The site on this Sciscionella 2'-5' RNA ligase family protein posed a mixed chemical problem: a nanobody had to accommodate aromatic and aliphatic side chains, glycine-rich loops with exposed backbone, and charges of both signs. All structures and changes in binding described here were predicted, not measured.

The target sequence was: MPEPGTTAVLVLLPEADPLLALADPGMTRPGIPAHIALSYPFLPRDQVTAAVTERIGALLAGTGPCEVVLEEISTAPGFVAVDVPSLQPLADRLRRAWPELVPYGGRFGSAPRTHLTVGMGGTDHEAALLTDRLRERLPVRGTVREAVLVTLGGAGWETLHTIPLC

The starting nanobody was: QVQLQESGGGLVQPGGSLRLSCAASGSISDMYNMGWYRQTPGNQRELVATISFRGRTEYADSLKGRFTISRENAENTVYLQMNSLKPEDTAIYYCKYVLYDALYGVGVYWGQGTQVTVSS

A model of the two together, with the target as the first chain:
């Protein structure tokens, strides 16, 4: 579990929320909408100044893409996601601007591909079933509207700042 | 970083029992699945048993009834109880740790392995 005050930069993709419903209960994470992480963890909340939020805006605002297509499934044990390579350049810009930040503390590799998780934490059988269901629903198009800087508080993840992308 | 420590292997007679353990330390979370796999020379690692962080288990069909996987969350440890051991159970047993996080990240870690030998 991440510590309170952990932050992330995300793209929310409500068009993909119905895909999350394909997962059996052993594969779901309730209360988390469909999203793609551009930077996670980002700076601790107490280091997120106005200058930091302005810099995120300068790197990302208005740059596009305005649409993503969800089509390629990727998997790991008990884990099913859809690749979102069109957002990788945004994640790469944030990583280059804050090279001291290590994605997921290094637990998931040094430069994880941008992706939308559909289900996780289940058995390999449950992941295989989810993969089959997901394949029948792809491709899905989504509109990229904004990135959000979020922080983990006592009641869950909260939005600190919104960056228009398109 | 995550470090995994397997223990409990060794030499045992046919029909005997062993209990393997795998303790995780380092940058760990409550959202992890663990499992045991085994490997004989010249073959790929094969599933023995897994347990999800929600307590759901899977076993290789041939091992049901003889092997039981369990977890002790207070110590971040997973156990494999192996009963009625047969010579064909001789293998290196590897612990696998799959870490999930709040924003749908996943990482896979393997232990170094522990030898189990079933021989008279």
């Amino acid at each position: 579990m991440p510590e309170p005050g952990t932050t992330a930069v995300l793209v929310l993709l409500p068009e993909a929320d119905p895909l999350l419903a394909l997962a059996d209960p052993g594969m779901t994470r309730p209360g988390i909408p469909a999203h793609i992480a551009l930077s996670y963890p980002f700076l601790p909340r107490d280091q997120v100044t106005a200058a930091v939020t302005e810099r995120i805006g300068a790197l990302l605002a208005g740059t596009g893409p305005c649409e993503v297509v969800l089509e390629e499934i990727s998997t790991a044990p008990g884990f099913v996601a859809v690749d979102v390579p069109s957002l990788q350049p945004l994640a790469d810009r944030l990583r280059r601007a804050w090279p001291e930040l290590v994605p997921y503390g290094g637990r998931f590799g040094s430069a994880p591909r941008t992706h939308l998780t559909v289900g996780m934490g289940g058995t390999d059988h449950e992941a295989a079933l989810l993969t089959d269901r997901l394949r029948e629903r792809l491709p899905v198009r989504g509109t990229v509207r904004e990135a959000v800087l979020v922080t983990l508080g006592g009641a869950g993840w909260e939005t600190l700042h919104t960056i228009p992308l398109c | 970083q995550v470090q995994l420590q397997e223990s409990g292997g060794g030499l045992v007679q046919p029909g005997g029992s062993l209990r393997l353990s795998c303790a995780a330390s380092g940058s760990i979370s409550d959202m992890y699945n663990m499992g045991w796999y085994r490997q004989t020379p010249g073959n790929q690692r094969e599933l023995v048993a897994t347990i999800s962080f929600r307590g759901r288990t899977e076993y290789a069909d041939s091992l049901k009834g003889r092997f039981t996987i369990s977890r002790e969350n207070a110590e971040n440890t997973v156990y494999l109880q192996m009963n009625s051991l047969k010579p064909e159970d001789t293998a290196i047993y590897y612990c696998k740790y799959v870490l999930y996080d709040a924003l749908y990240g996943v990482g896979v870690y393997w232990g170094q392995g522990t030898q189990v030998t079933v021989s008279s």

Numbering runs sequentially along each chain rather than by an antibody scheme. Mutations are always in the binder, and target residues are marked as such.

The first mutant combined S27R in CDR1, where serine lay against target R107, with V108E in CDR3, where valine rested on target P77. Introduced into the starting design, the pair produced a predicted gain in binding and became the incumbent. E108 kept the proline contact, while R27 found no lasting partner, so the contacts did not explain the gain.

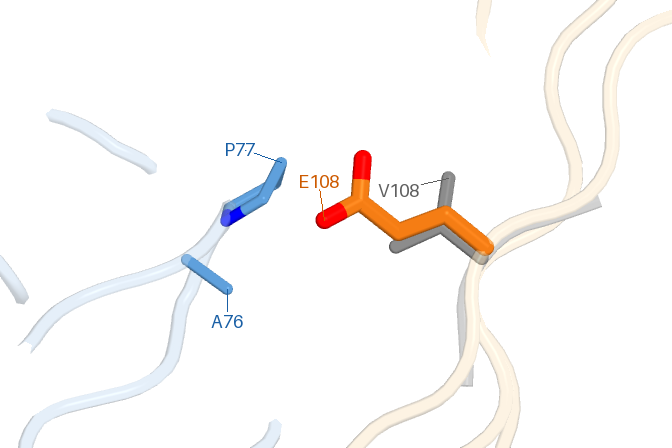
V108E beside target A76 and P77, with the old side chain gray, the new one orange and target residues blue. Here and below, any dashes link polar atoms that lie close in one sampled model; some don't hold up in repeat predictions, and the text doesn't count them.

Next came Y104N and G105A in CDR3. In the incumbent, binder Y104 sat among target Y40, P103, Y104 and F108, and G105 brushed several residues, including target F108. With these mutations, the binder was expected to grip far worse. N104 hydrogen-bonded to target H35 and T117 but left the aromatic cluster. Polar bonds may have been poor payment for lost nonpolar contact, though the added methyl at 105 could also have hurt.

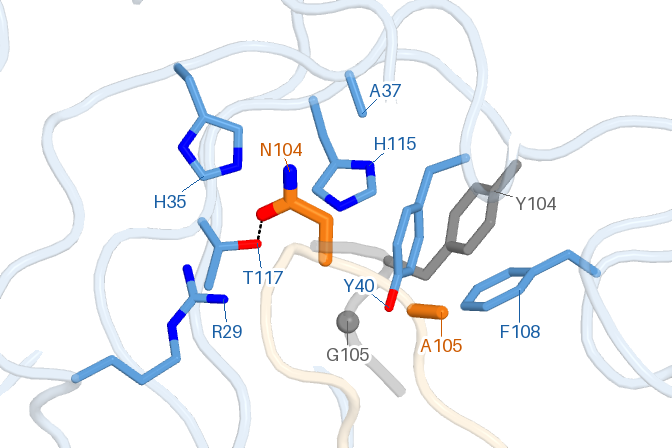
Y104N and G105A near target H35, Y40, F108, H115 and T117.

N33T, S52D and F53W altered the CDR1 and CDR2 residues facing a glycine-rich target loop. N33 hydrogen-bonded to the backbone of target G122, S52 grazed target G121, and F53 lay on that same glycine. This variant was predicted to be far less able to bind, and no reliable complex emerged. A shorter hydrogen-bonding group, a new charge or a larger ring could each have disturbed a close fit against backbone.

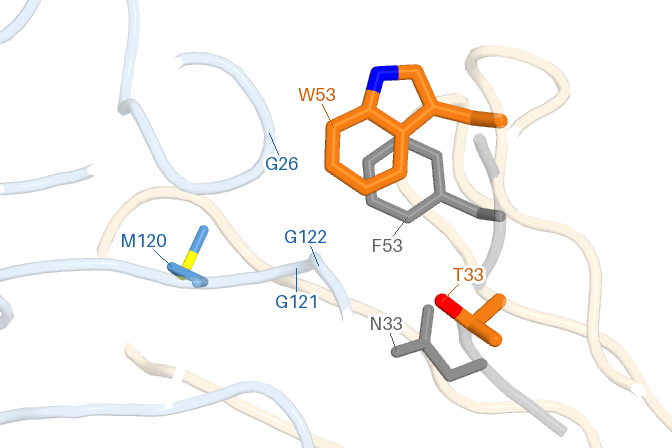
F53W and N33T beside target M120, G121 and G122.

R54N in CDR2 and Y109S in CDR3 shortened two polar side chains. R54 had hydrogen-bonded to the backbone of target G26 and T28, and Y109 to target R107. Modelling said the pair greatly weakened the interface, leaving the binder's placement uncertain. The replacements probably lacked the reach of the originals.

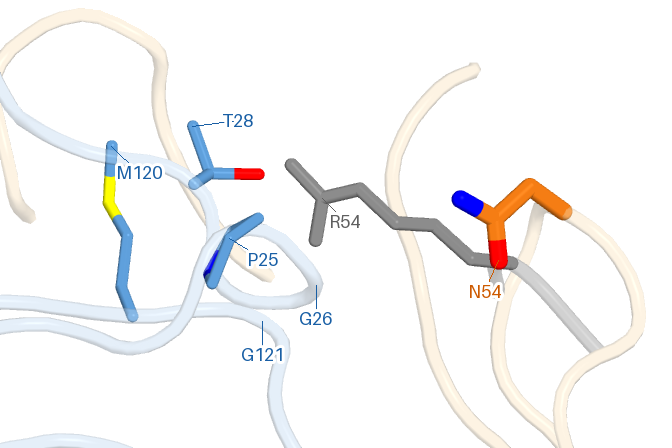
R54N near target P25, G26 and T28.

L103F, Y104A and G107D were examined together in CDR3. L103 occupied a pocket of target L10, I32, H35, Y40 and W157, binder Y104 lay in the aromatic cluster, and G107 skimmed target F108. Predicted binding was essentially unaffected, and the incumbent stayed. F103 reached target A8, A104 touched only target Y104, and D107 hydrogen-bonded to the backbone of target F108 and G109. Tyrosine at 104 was thus dispensable here, perhaps because the other mutations compensated.

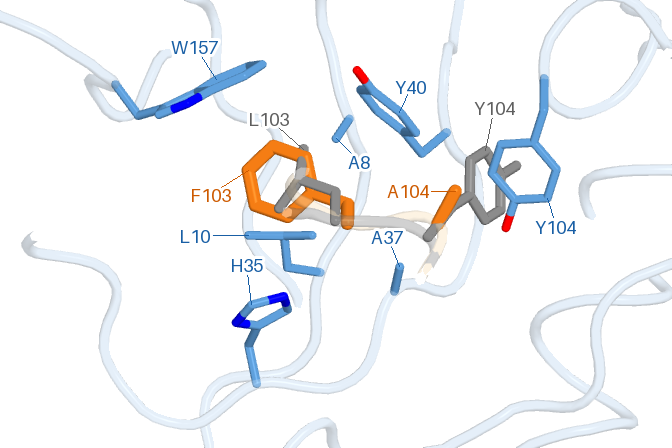
L103F and Y104A among target A8, L10, H35, Y40, Y104 and W157.

Y100F, E108D and Y109W followed, also in CDR3. Y100 hydrogen-bonded to the backbone of target P77 and lay across target G78, F79, M120 and G121. E108 touched target P77, and Y109 bonded to target R107. Introduced into the incumbent, the three produced a large computed loss in binding, with no dependable structure. Both tyrosine replacements removed a hydroxyl, a plausible cost of otherwise conservative swaps.

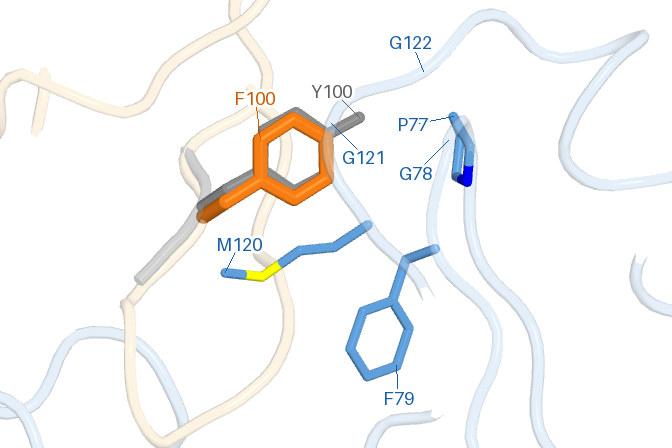
Y100F beside target P77, G78, F79, M120 and G121.

Another mutant carried L99R, L103A and E108G. In the incumbent, L99 just reached target R107, L103 sat in its pocket, and E108 met target P77. With this set, the binder was predicted to grip far worse and could not be placed reliably. Alanine probably left the pocket underfilled, and R99 may have been repelled by the target's arginine.

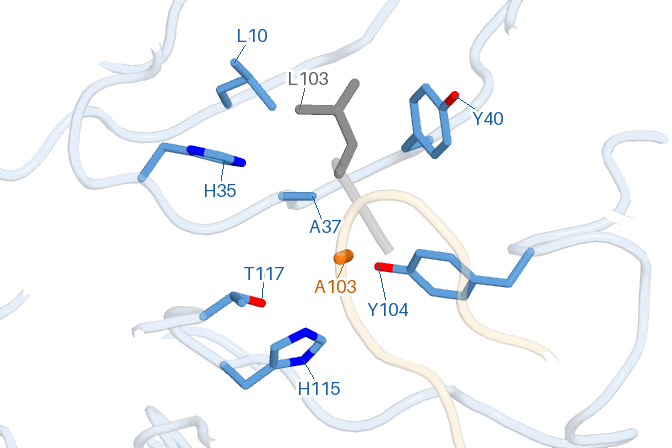
L103A near target L10, H35, A37 and Y40.

Y100M, Y104L and V106I replaced the tyrosine bonded to target P77, the tyrosine in the aromatic cluster, and a valine resting on target A76 and F79. The variant was expected to be much less able to bind, and its docking was unresolved. Methionine could supply neither the ring nor the hydroxyl of Y100, a possible cause that this combination could not isolate.

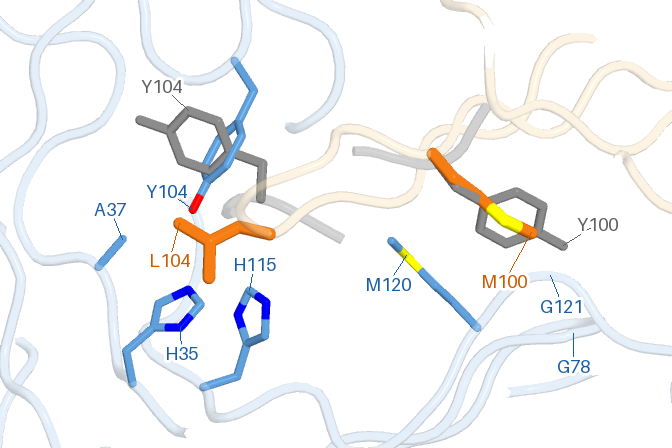
Y104L and Y100M near target H35, G78, Y104, H115, M120 and G121.

R54Q, T57S and G107S exchanged the arginine bonded to target G26 and T28, and two residues lightly touching target T123 and F108, respectively. Modelling said they weakened the interface. S107 settled against target F108, but S57 had no persistent contact, and Q54 only grazed target G26. Losing the arginine's backbone hydrogen bonds was a likely contributor.

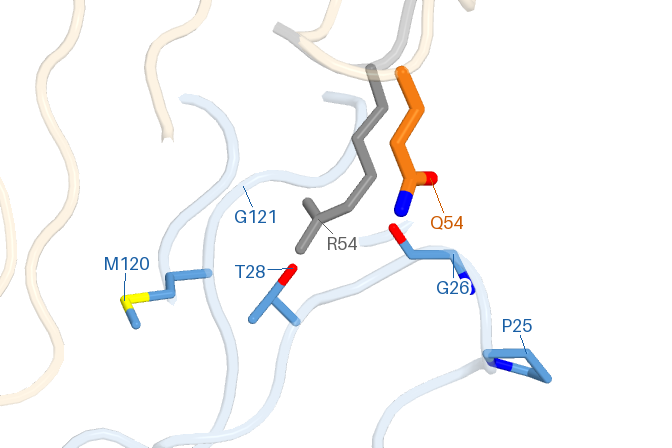
R54Q beside target P25, G26 and T28.

M31F, E58Y and L99N spanned all three CDRs. M31 lay on target P30 and M120, E58 hydrogen-bonded to the backbone of target D124 and H125, and L99 skirted target R107. Predicted binding was sharply diminished, and no trustworthy arrangement was found. The carboxylate at 58 probably suited the backbone amides at the start of that helix better than tyrosine could, despite the nearby charge of target D124.

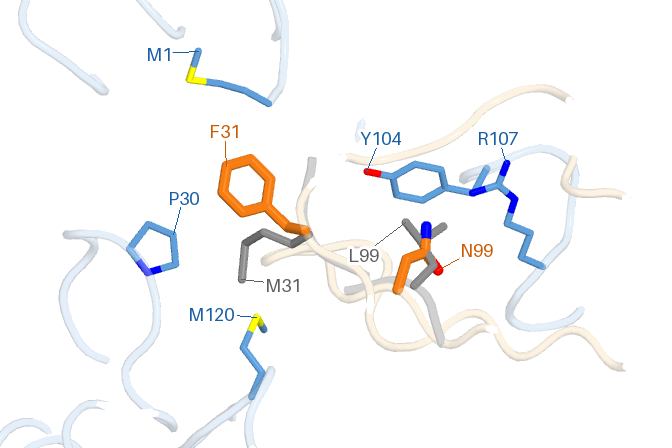
M31F and L99N, laid onto the earlier design's pose, near target P30, R107 and M120.

N33H, K96M and Y104L changed the asparagine bonded to target G122, a CDR3 lysine at the edge of target P77, and the tyrosine in the aromatic cluster. Introduced into the incumbent, they produced a large predicted loss in binding, without a credible complex. As with N33T, a disturbed bond to the glycine loop was possible but unproven.

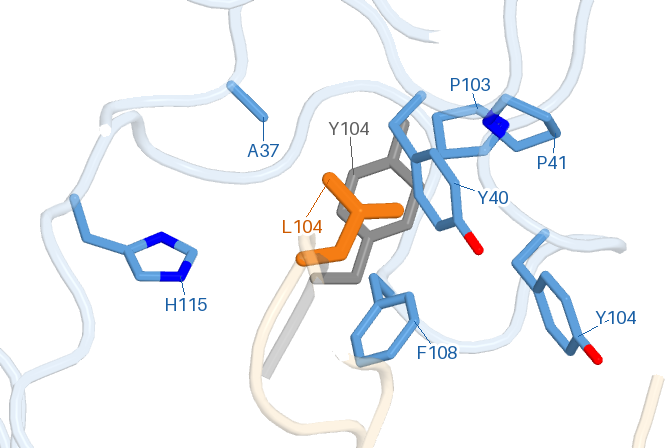
Y104L among target Y40, P103, Y104, F108 and H115.

R54T, R56Y and Y104T removed the arginine bonded to target G26 and T28, a CDR2 salt bridge to target E126, and the ring in the aromatic cluster. With these mutations, the binder was computed to grip far worse, its position undetermined. Giving up both arginines probably loosened CDR2.

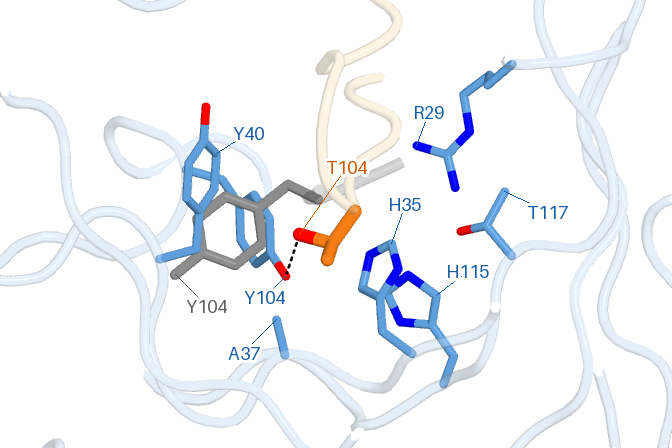
Y104T near target H35, Y40, Y104, H115 and T117.

Y104I and V106P altered the CDR3 residues touching the aromatic cluster and target A76 and F79. This variant was predicted to be far less able to bind and gave no convincing complex. Proline and β-branched isoleucine both restrict the backbone, and either might have distorted the loop.

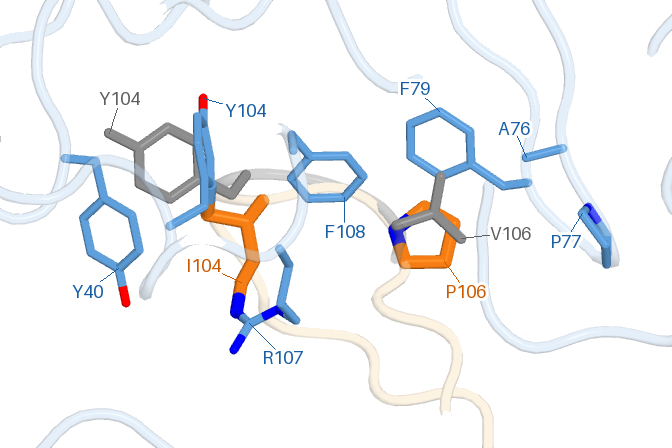
Y104I and V106P near target Y40, A76, F79, Y104 and F108.

R56H and Y100W replaced the partner of target E126 and the tyrosine bonded to target P77. Modelling said the interface was greatly weakened, and the binder's orientation remained unclear. Mostly neutral histidine would be a poor salt-bridge partner, and tryptophan may not have fitted the tyrosine's place.

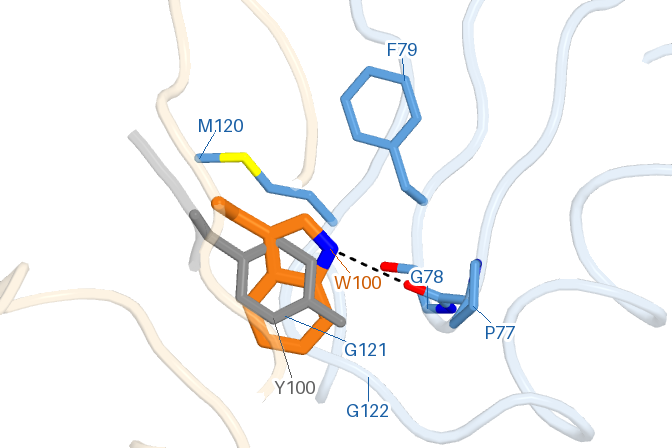
Y100W beside target P77, G78, F79, M120 and G121.

L103F and Y104L were examined as a pair, changing the leucine in the pocket and the tyrosine in the aromatic cluster. Predicted binding was greatly enhanced, and this mutant became the incumbent. F103 met target L10, H35, A37, Y40 and W157, while L104 kept target Y40, P103, Y104 and F108. Phenylalanine probably filled the pocket more fully while leucine preserved the neighbouring nonpolar contact. Neither was tested alone, but the earlier losses involving Y104L now seemed to reflect the mutations accompanying it.

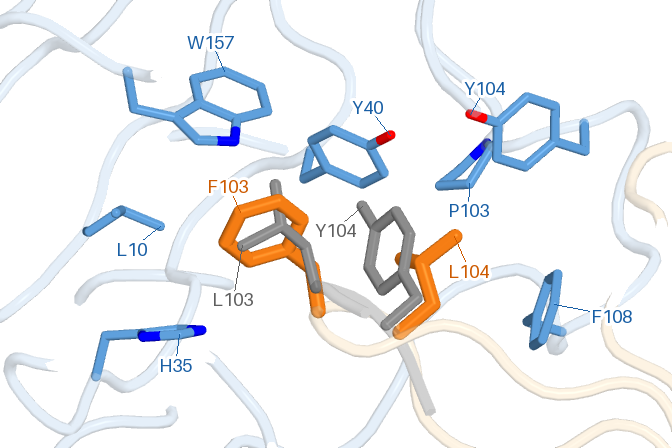
Y104L and L103F among target L10, H35, Y40, P103, Y104, F108 and W157.

S52T, L99E and G107A were made on that background, where S52 grazed target G121, L99 touched target F108, and G107 brushed target R107 and F108. Introduced into the incumbent, they produced a predicted gain in binding and were kept. T52 lay against target G122 and T123, E99 formed a salt bridge with target R107, and A107 rested on target R107 and F108. Charge pairing and two added methyl groups could all have contributed.

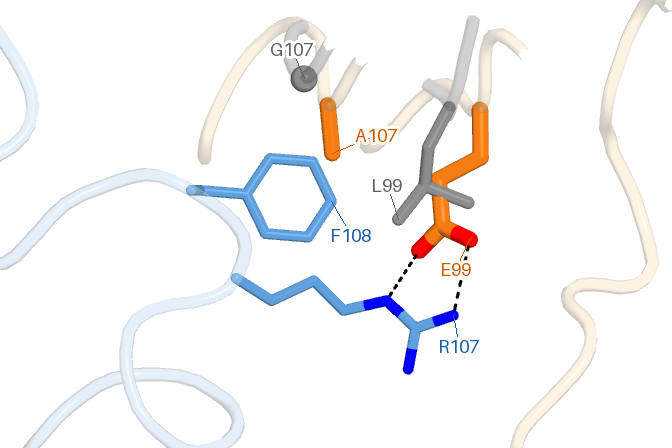
L99E and G107A beside target R107 and F108.

That mutant was the best overall, carrying S27R, S52T, L99E, L103F, Y104L, G107A and V108E. It was predicted to bind far better than the start, with a confidently modelled interface.

Its sequence was: QVQLQESGGGLVQPGGSLRLSCAASGRISDMYNMGWYRQTPGNQRELVATITFRGRTEYADSLKGRFTISRENAENTVYLQMNSLKPEDTAIYYCKYVEYDAFLGVAEYWGQGTQVTVSS

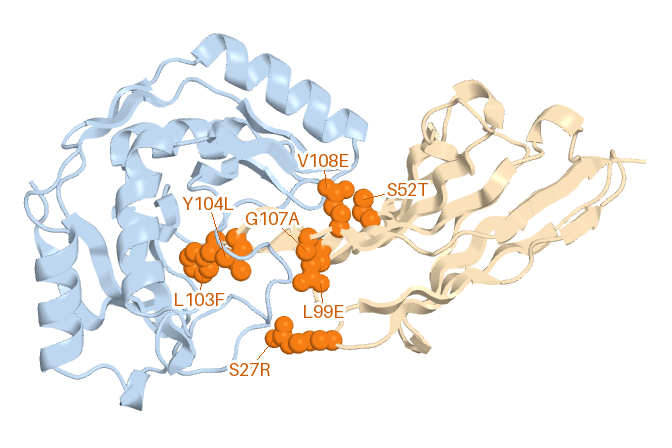
The final complex, with the target pale blue, the binder pale orange and side chains that differ from the start as orange spheres.

The predictions favored a nonpolar CDR3 core: phenylalanine at 103 in the pocket around target L10, Y40 and W157, paired with leucine at 104 against target Y104 and F108. Beside it, they favored Y100 bonded to target P77, V106 on target F79, and an acid at 99 with alanine at 107 facing target R107 and F108. Around the rim, they favored keeping N33 and E58 for backbone hydrogen bonds, T52 and F53 against the glycine loop, and arginines at 54 and 56, the latter paired with target E126. Because mutations always came in groups, the warnings are tentative, but the predictions disfavored mutants that shrank 103, put a small polar residue at 104, placed proline at 106 or arginine at 99, or replaced Y100 or the rim's hydrogen-bonding and salt-bridging side chains.